Target, a DinB-like domain-containing protein from Streptomyces: MNDPTATVTERSAEQLLRLEELVGILTDAQYVHRPRDASGIAPHVRHCVDHYSAILAGADSGTVDYDRRTRGGVLERDRGAALARLANVRTRVSTMPPRALGYPVEVLTVVGADGAVARTRSTVGRELLFVSHHAVHHLAMIAPIARSLGVPVPPDFGYAPATLAAGAGPAPA

Starting binder, a nanobody (VHH): QLQLVESGGGLVQAGGSMRLSCAASRNVLGTEMGWHRQAPGKQRELVAKIEDGITNYADSVKGRFTISRDNTKNTVYLQMNSLKVEDTAVYYCAADLVLFNKTYWGQGTQVTVSS

In silico complex, binder last:
Amino acid sequence: MNDPTATVTERSAEQLLRLEELVGILTDAQYVHRPRDASGIAPHVRHCVDHYSAILAGADSGTVDYDRRTRGGVLERDRGAALARLANVRTRVSTMPPRALGYPVEVLTVVGADGAVARTRSTVGRELLFVSHHAVHHLAMIAPIARSLGVPVPPDFGYAPATLAAGAGPAPA
Amino acid sequence: QLQLVESGGGLVQAGGSMRLSCAASRNVLGTEMGWHRQAPGKQRELVAKIEDGITNYADSVKGRFTISRDNTKNTVYLQMNSLKVEDTAVYYCAADLVLFNKTYWGQGTQVTVSS
């Protein structure tokens, strides 16, 4: 049994909880660690938070702007702040009224290196689904970084739900 | 690694009260946590659980036990009032991490209720 709209919020909240729990088991040093030629865990966490925050703000305002954000802020420097923000975003997603998923939004996206912006129409629910799928990319990048630091990360972390449902994910341990 | 450390157990007279504490070694604010107990010769049973402020209790303890959580301390409490000899058991703290699809357990604390 599933209400299709409730399933979107439930899956998004579960994804955020998994990320929150992973960040919770890191040390402060592991969270802010920067590999020599790559992004660390913290920038990927900030990106996930920024995307979810954009759709939550858009649910209130009617406009979703995924490209409006501050890089290098407290979310990238302070594991405690990241945990608090993840919990806040997860709670707001999990308590979103089902009717809000159908609300129309205008999505603003940078589409060119020259800074050109596209405006498209969507709904809160469709954008929440997009954000949850986009976040999988960041989880997939976090997983190997965390493993290289000796952090236990489940084999299915960073796999798309459709990939896992089709049986194309990692072998069970 | 998540570690759970229980405290507060001991000997208490029937009708008395006791508070158990469970400190978690990591911040897992959204994780479902709870208390189970195991009396001699019986299976471990759920006593109380809490997730995002929502609580559930076994029928045998409703109205007498209260679970609560202090998110600033990563600590879950079990307030046990109107204790009965039947409440005598080892009490275990549990945390159900969605990340690992796994329940983490403390080592347990003995509660003995004397008549």
């Amino acid at each position: 049994m599933n209400d299709p709209t409730a399933t979107v919020t439930e899956r998004s909240a579960e994804q955020l909880l998994r990320l929150e729990e992973l960040v919770g088991i890191l040390t402060d040093a592991q969270y802010v660690h920067r590999p020599r030629d790559a992004s660390g865990i913290a920038p990927h966490v900030r990106h996930c938070v920024d995307h979810y925050s954009a759709i939550l703000a858009g649910a209130d305002s009617g406009t979703v702007d995924y490209d409006r954000r501050t890089r290098g802020g407290v979310l990238e420097r302070d594991r405690g702040a990241a945990l608090a923000r993840l919990a806040n975003v997860r709670t707001r997603v999990s308590t979103m009224p089902p009717r809000a998923l159908g609300y129309p939004v205008e999505v603003l996206t940078v589409v060119g290196a020259d800074g050109a912006v596209a405006r498209t129409r969507s709904t809160v629910g469709r954008e929440l689904l997009f954000v949850s799928h986009h976040a999988v990319h960041h989880l997939a990048m976090i997983a190997p970084i965390a493993r290289s630091l000796g952090v236990p990360v489940p084999p299915d972390f960073g796999y798309a739900p459709a990939t896992l449902a089709a049986g194309a994910g990692p072998a069970p341990a | 690694q998540l570690q759970l450390v229980e405290s507060g157990g001991g000997l208490v007279q029937a009708g008395g009260s006791m508070r158990l504490s469970c400190a978690a070694s990591r911040n897992v604010l959204g994780t479902e946590m709870g208390w189970h107990r195991q009396a001699p010769g019986k299976q471990r049973e759920l006593v109380a659980k809490i997730e995002d402020g929502i609580t559930n209790y076994a029928d045998s303890v409703k109205g007498r036990f209260t679970i609560s959580r202090d998110n600033t301390k990563n600590t879950v409490y079990l307030q046990m009032n109107s204790l009965k000899v039947e409440d005598t058991a080892v009490y275990y703290c549990a945390a159900d991490l969605v990340l690992f699809n796994k329940t983490y357990w403390g080592q347990g604390t003995q509660v003995t209720v004397s008549s």

The site comprised helical target residues between Glu14 and Ile25 and between Leu83 and Thr91, together with loop residues Pro152, Pro154 and Phe157. Numbering is sequential along each chain and follows no antibody scheme. All structures and binding effects were computed rather than measured. Each variant was made from and compared with the running best, initially the starting design. Substitutions always refer to the binder.

Variant 1, p.Val98Gln + p.Leu99Tyr, altered CDR3, where Val98 lay against target Glu14, Leu17 and Arg18, and Leu99 against target Arg18, Glu21, Leu22, Pro154 and Phe157. The modelled interface deteriorated sharply. No reliable binding pose emerged, and the effects of the two substitutions could not be separated.

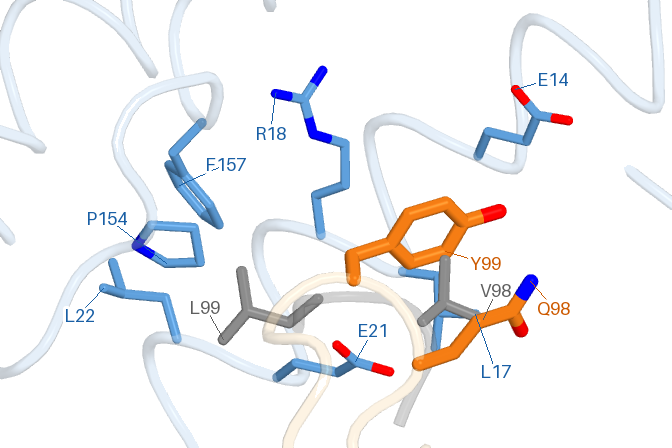
p.Val98Gln + p.Leu99Tyr, with old side chains in gray, new ones in orange and target residues, including Leu17, Arg18 and Leu22, in blue. The close-ups each come from a single predicted structure, whose polar contacts are dashed; the text counts only contacts that most of the models share.

Variant 2, p.Leu99Lys, changed only that leucine, whose backbone also hydrogen-bonded to target Arg18 and Glu21. It was predicted to be very harmful. The binder could not be placed with confidence, possibly because a charge was poorly accommodated beside target Leu22, Pro154 and Phe157.

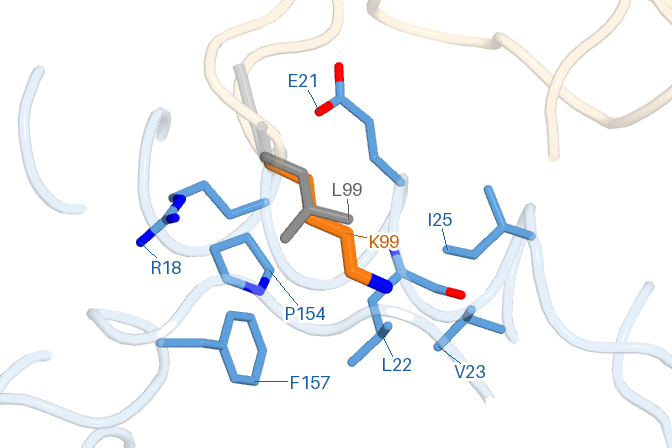
p.Leu99Lys, overlaid on the earlier design's pose, with target Leu22, Pro154 and Phe157.

Variant 3, p.Phe100Tyr, added a hydroxyl to the CDR3 ring that touched target Ile25, Pro152 and Pro154. The modelled interface improved, and this became the running best. Tyr100 stayed against both prolines and hydrogen-bonded to the Pro152 backbone, probably adding a polar anchor to the aromatic packing.

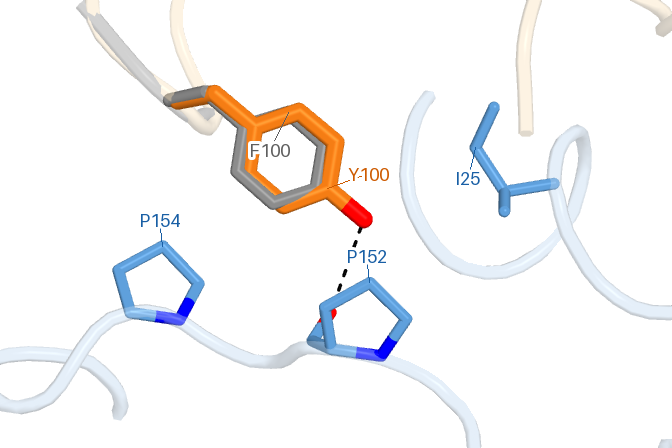
p.Phe100Tyr with target Ile25, Pro152 and Pro154.

Variant 4, p.Thr31Val + p.Asp52Lys, replaced a CDR1 threonine hydrogen-bonded to target Glu21 and a CDR2 aspartate salt-bridged to target Arg90. The pair was predicted to be strongly harmful and gave no dependable pose. Loss of either polar interaction, or repulsion between the lysine and Arg90, could have contributed.

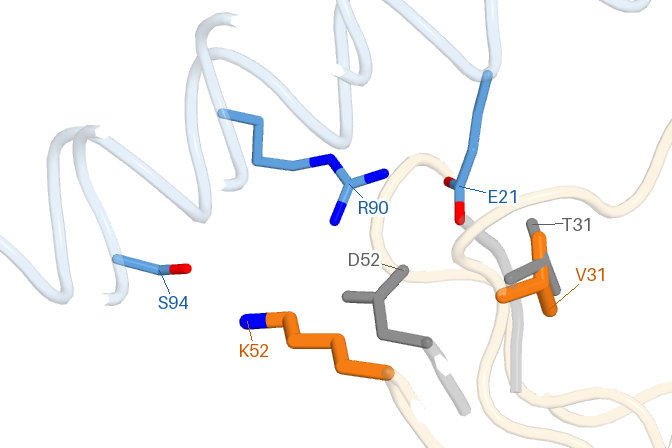
p.Thr31Val + p.Asp52Lys with target Glu21, Arg90 and Ser94.

In variant 5, p.Arg26His, the original CDR1 arginine rested on target Ile25 and hydrogen-bonded to its backbone. The substitution was predicted to be helpful and was carried forward. His26 kept the packing without the hydrogen bond, so the contacts alone did not explain the gain.

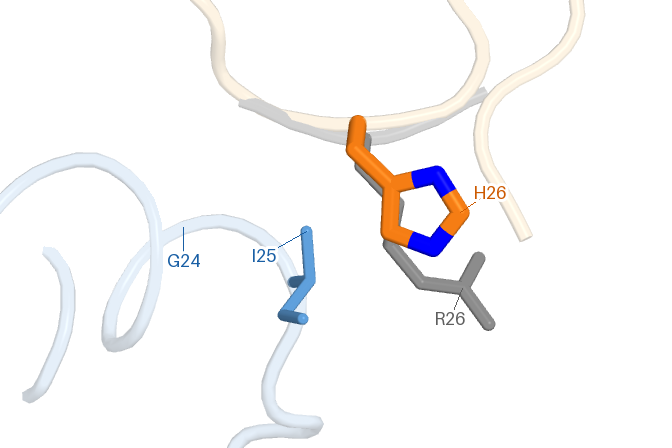
p.Arg26His with target Gly24 and Ile25.

Variant 6, p.Leu99Phe, put an aromatic ring where leucine met target Leu22, Pro154 and Phe157. The modelled interface deteriorated greatly, and the pose was uncertain. Since phenylalanine is also hydrophobic, size and shape appeared to matter here.

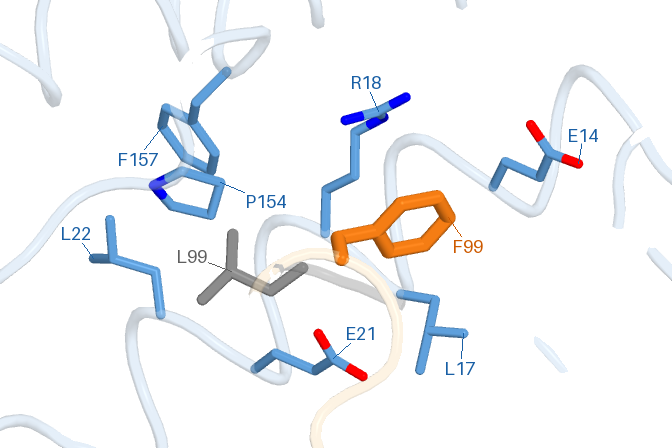
p.Leu99Phe with target Arg18, Leu22, Pro154 and Phe157.

Variant 7, p.Asn27Trp + p.Leu29Val, changed CDR1 residues that touched target Leu83 and Ala87, respectively. The modelled interface improved, and both substitutions were kept. Trp27 hydrogen-bonded to target Glu20 and lay across Glu20, Leu83 and Ala84. Val29 only grazed the target, and binder Gly30 lost its backbone hydrogen bond to Glu20. The broad indole may have outweighed these losses, although neither substitution was tested alone.

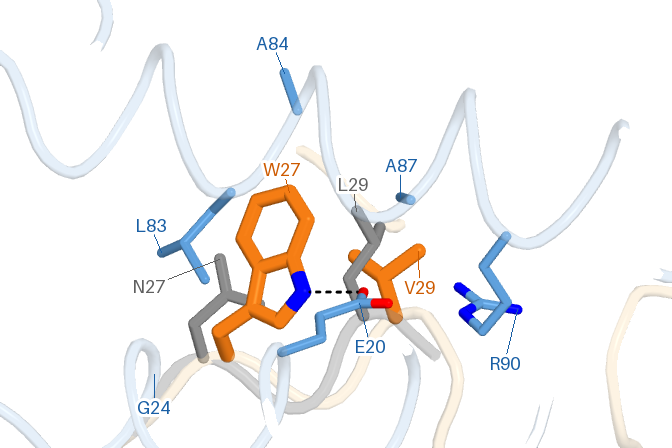
p.Asn27Trp + p.Leu29Val with target Glu20, Leu83, Ala84 and Ala87.

Variant 8, p.Tyr100Leu, replaced the tyrosine that contacted target Ile25, Pro152 and Pro154 and bonded to the Pro152 backbone. This was predicted to be highly harmful. No trustworthy pose was obtained; leucine presumably could not stand in for the flat ring and its hydroxyl.

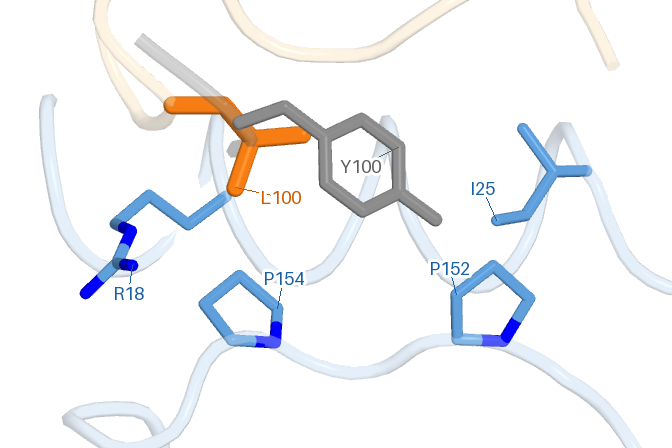
p.Tyr100Leu, overlaid on the earlier design's pose, with target Ile25, Pro152 and Pro154.

Variant 9, p.Leu99Thr, shortened the side chain lodged among target Glu21, Leu22, Pro154 and Phe157. The modelled interface deteriorated severely. Thr99 hydrogen-bonded to target Glu21 and the Arg18 backbone but no longer reached Leu22, and binder Val98 lost its packing against Arg18. Polar bonds apparently did not make up for the poorer hydrophobic fit.

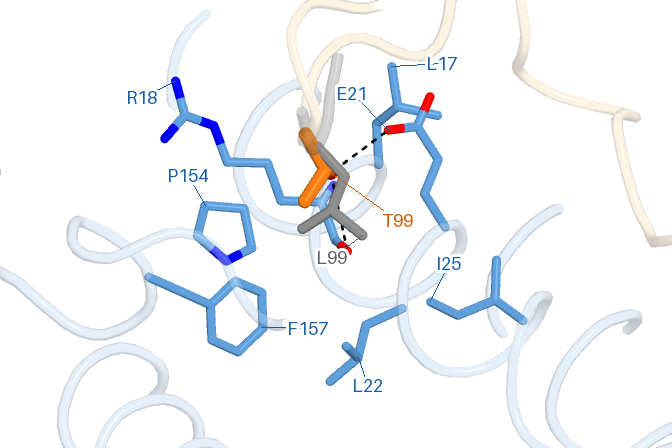
p.Leu99Thr with target Arg18, Glu21, Leu22 and Phe157.

Variant 10, p.Glu51Arg, reversed the charge of a CDR2 residue that had no consistent target contact. Predicted to be helpful, it joined the running best. Arg51 merely brushed target Leu17, which hardly accounted for the result. Removing a negative charge facing a helix bearing target Glu14, Glu20 and Glu21 may have eased electrostatic repulsion.

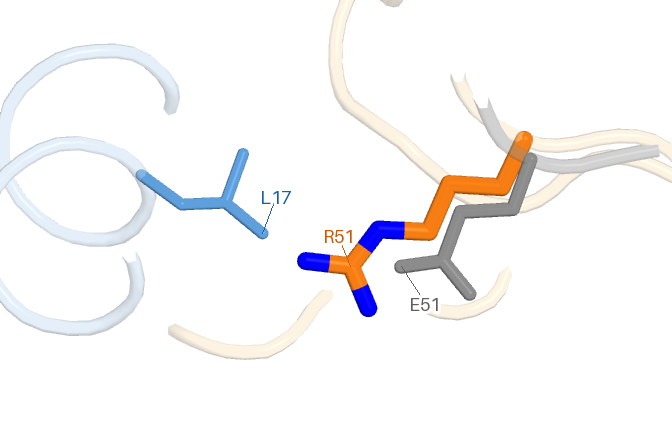
p.Glu51Arg with target Leu17.

Variant 11, p.Leu97Tyr, enlarged a CDR3 residue that leaned on target Glu21. It was predicted to be harmful. Tyr97 retained that contact and also reached target Ile25, so the contacts offered no clear reason for the decline.

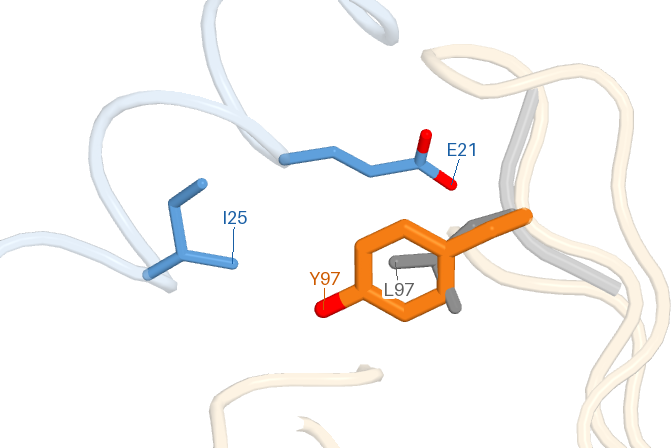
p.Leu97Tyr with target Glu21 and Ile25.

Variant 12, p.Thr31Asn + p.Leu99Phe, exchanged the threonine bonded to target Glu21 and the leucine seated against target Leu22, Pro154 and Phe157. The modelled interface deteriorated greatly. Asn31 preserved the hydrogen bond, whereas Phe99 left those hydrophobic partners and lay along target Glu14, Leu17, Arg18 and Glu21. Binder Gly30 and Tyr100 gained contacts, while Val98 lost its packing on target Arg18. Poor fit of the ring was a plausible cause, given variant 6.

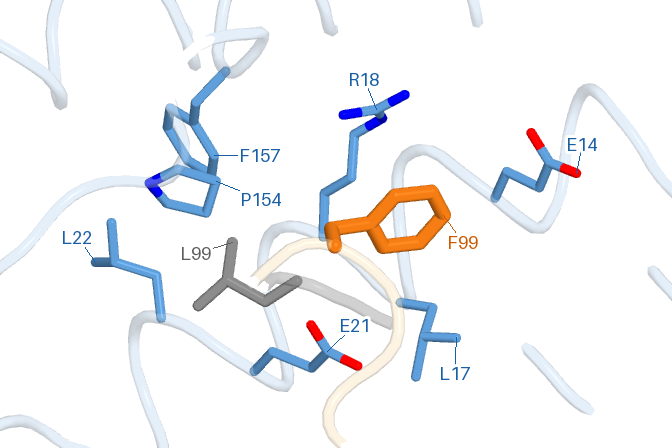
p.Leu99Phe with target Glu14, Leu17, Arg18 and Leu22.

Variant 13, p.Leu97Glu, introduced an acid where leucine touched target Glu21. The change was predicted to be very harmful. Glu97 remained against Glu21, probably setting like charges against each other. Nearby, binder Val98 gained a backbone hydrogen bond to target Arg18, and binder Leu99 lost its packing against that residue.

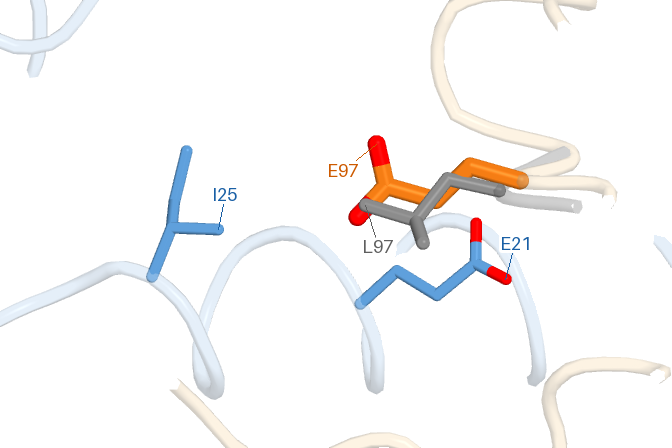
p.Leu97Glu with target Glu21 and Ile25.

Variant 14, p.Val98Phe, enlarged the side chain lying on target Glu14, Leu17 and Arg18. The modelled interface was essentially no better or worse, and the running best stood. Phe98 kept those partners and the backbone hydrogen bond to target Glu21, although binder Leu99 lost its backbone bond to Arg18. This position seemed to have room for extra bulk.

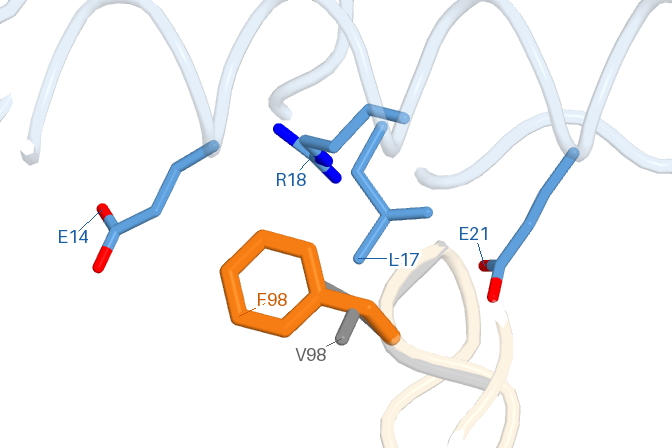
p.Val98Phe with target Glu14, Leu17, Arg18 and Glu21.

Variant 15, p.Trp27Tyr + p.Thr31Val, replaced the tryptophan spanning target Glu20, Leu83 and Ala84 and the threonine bonded to target Glu21. The pair was predicted to be harmless but brought no gain and was not retained. Tyr27 still hydrogen-bonded to Glu20 and touched target Gly24 and Leu83, while Val31 simply packed against Glu21. Both may have been tolerated, or their effects may have cancelled. This cast suspicion on p.Asp52Lys in variant 4, without isolating it.

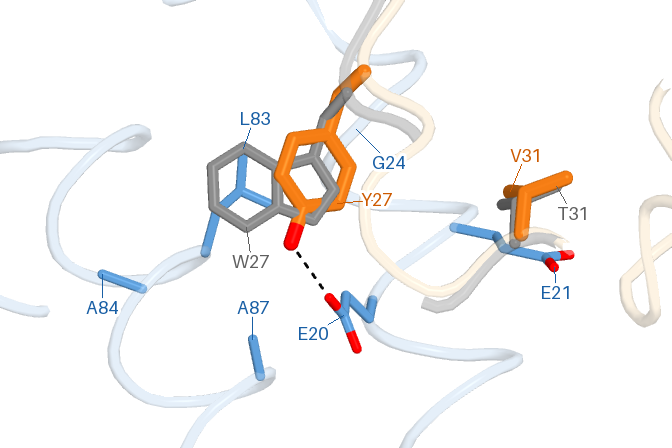
p.Trp27Tyr + p.Thr31Val with target Glu20, Glu21, Gly24 and Leu83.

Variant 16, p.Leu99Tyr, substituted the leucine contacting target Arg18, Glu21, Leu22, Pro154 and Phe157. A large deterioration of the modelled interface followed. Tyr99 lay against target Glu14, Leu17 and Arg18, apparently too bulky for the space leucine had filled. Neighboring contacts shifted as in variant 12, and binder Thr31 also lost its hydrogen bond to Glu21.

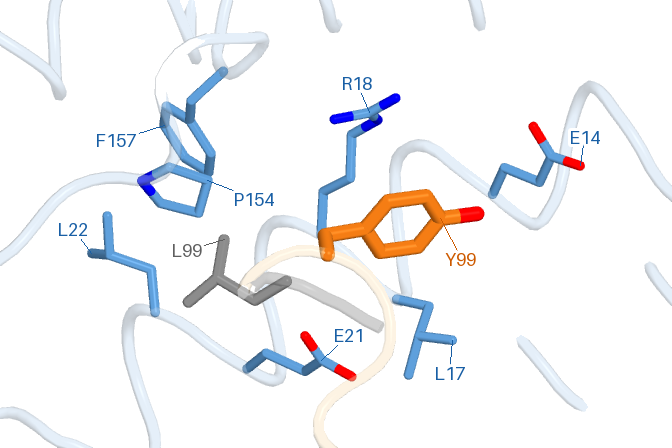
p.Leu99Tyr with target Glu14, Leu17, Arg18 and Leu22.

Variant 17, p.Val98Leu, lengthened the residue resting on target Glu14, Leu17 and Arg18. It was predicted to be about neutral, and valine was kept. Leu98 made the same contacts, including the backbone bond to target Glu21, again suggesting tolerance of different hydrophobic shapes.

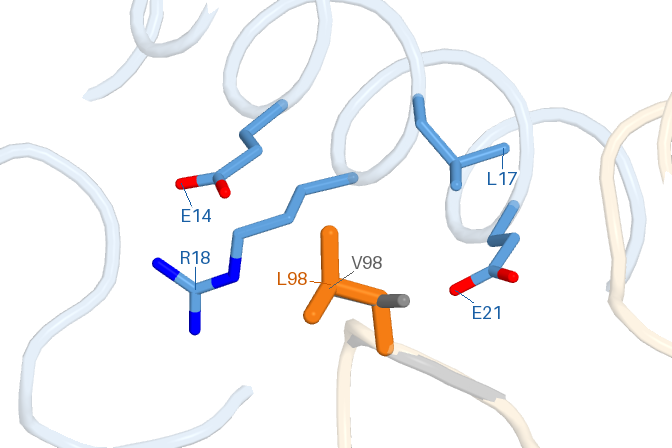
p.Val98Leu with target Glu14, Leu17, Arg18 and Glu21.

The best design overall carried p.Arg26His + p.Asn27Trp + p.Leu29Val + p.Glu51Arg + p.Phe100Tyr. Its modelled interface was greatly improved over the start and was predicted with confidence.

Final sequence: QLQLVESGGGLVQAGGSMRLSCAASHWVVGTEMGWHRQAPGKQRELVAKIRDGITNYADSVKGRFTISRDNTKNTVYLQMNSLKVEDTAVYYCAADLVLYNKTYWGQGTQVTVSS

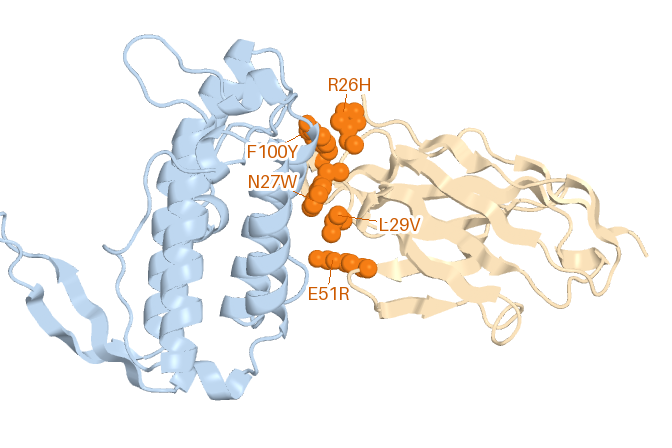
The whole final complex, with the target in pale blue, the binder in pale orange and side chains differing from the start as orange spheres.

Taken together, the predictions favored a binder anchored by CDR3 Leu99 and Tyr100. Position 99 called for leucine against target Leu22, Pro154 and Phe157, as lysine, threonine, phenylalanine and tyrosine were all predicted to be very harmful. Position 100 favored an aromatic ring on target Pro152 and Pro154, preferably tyrosine with its hydrogen bond to the target backbone. Leucine was preferred at 97, whereas 98 accepted valine, leucine or phenylalanine.

Outside CDR3, the predictions favored histidine at 26 and a hydrogen-bonding aromatic at 27 beside target Glu20 and Leu83, the latter tested only with valine at 29. Arginine was preferred to glutamate at 51. The best design also kept Thr31 bonded to target Glu21 and Asp52 paired with target Arg90, although neither position was varied alone. The changes to avoid were aromatic bulk or polarity at 99, loss of the ring at 100, tyrosine or especially glutamate at 97 and, less certainly, a positive charge at 52.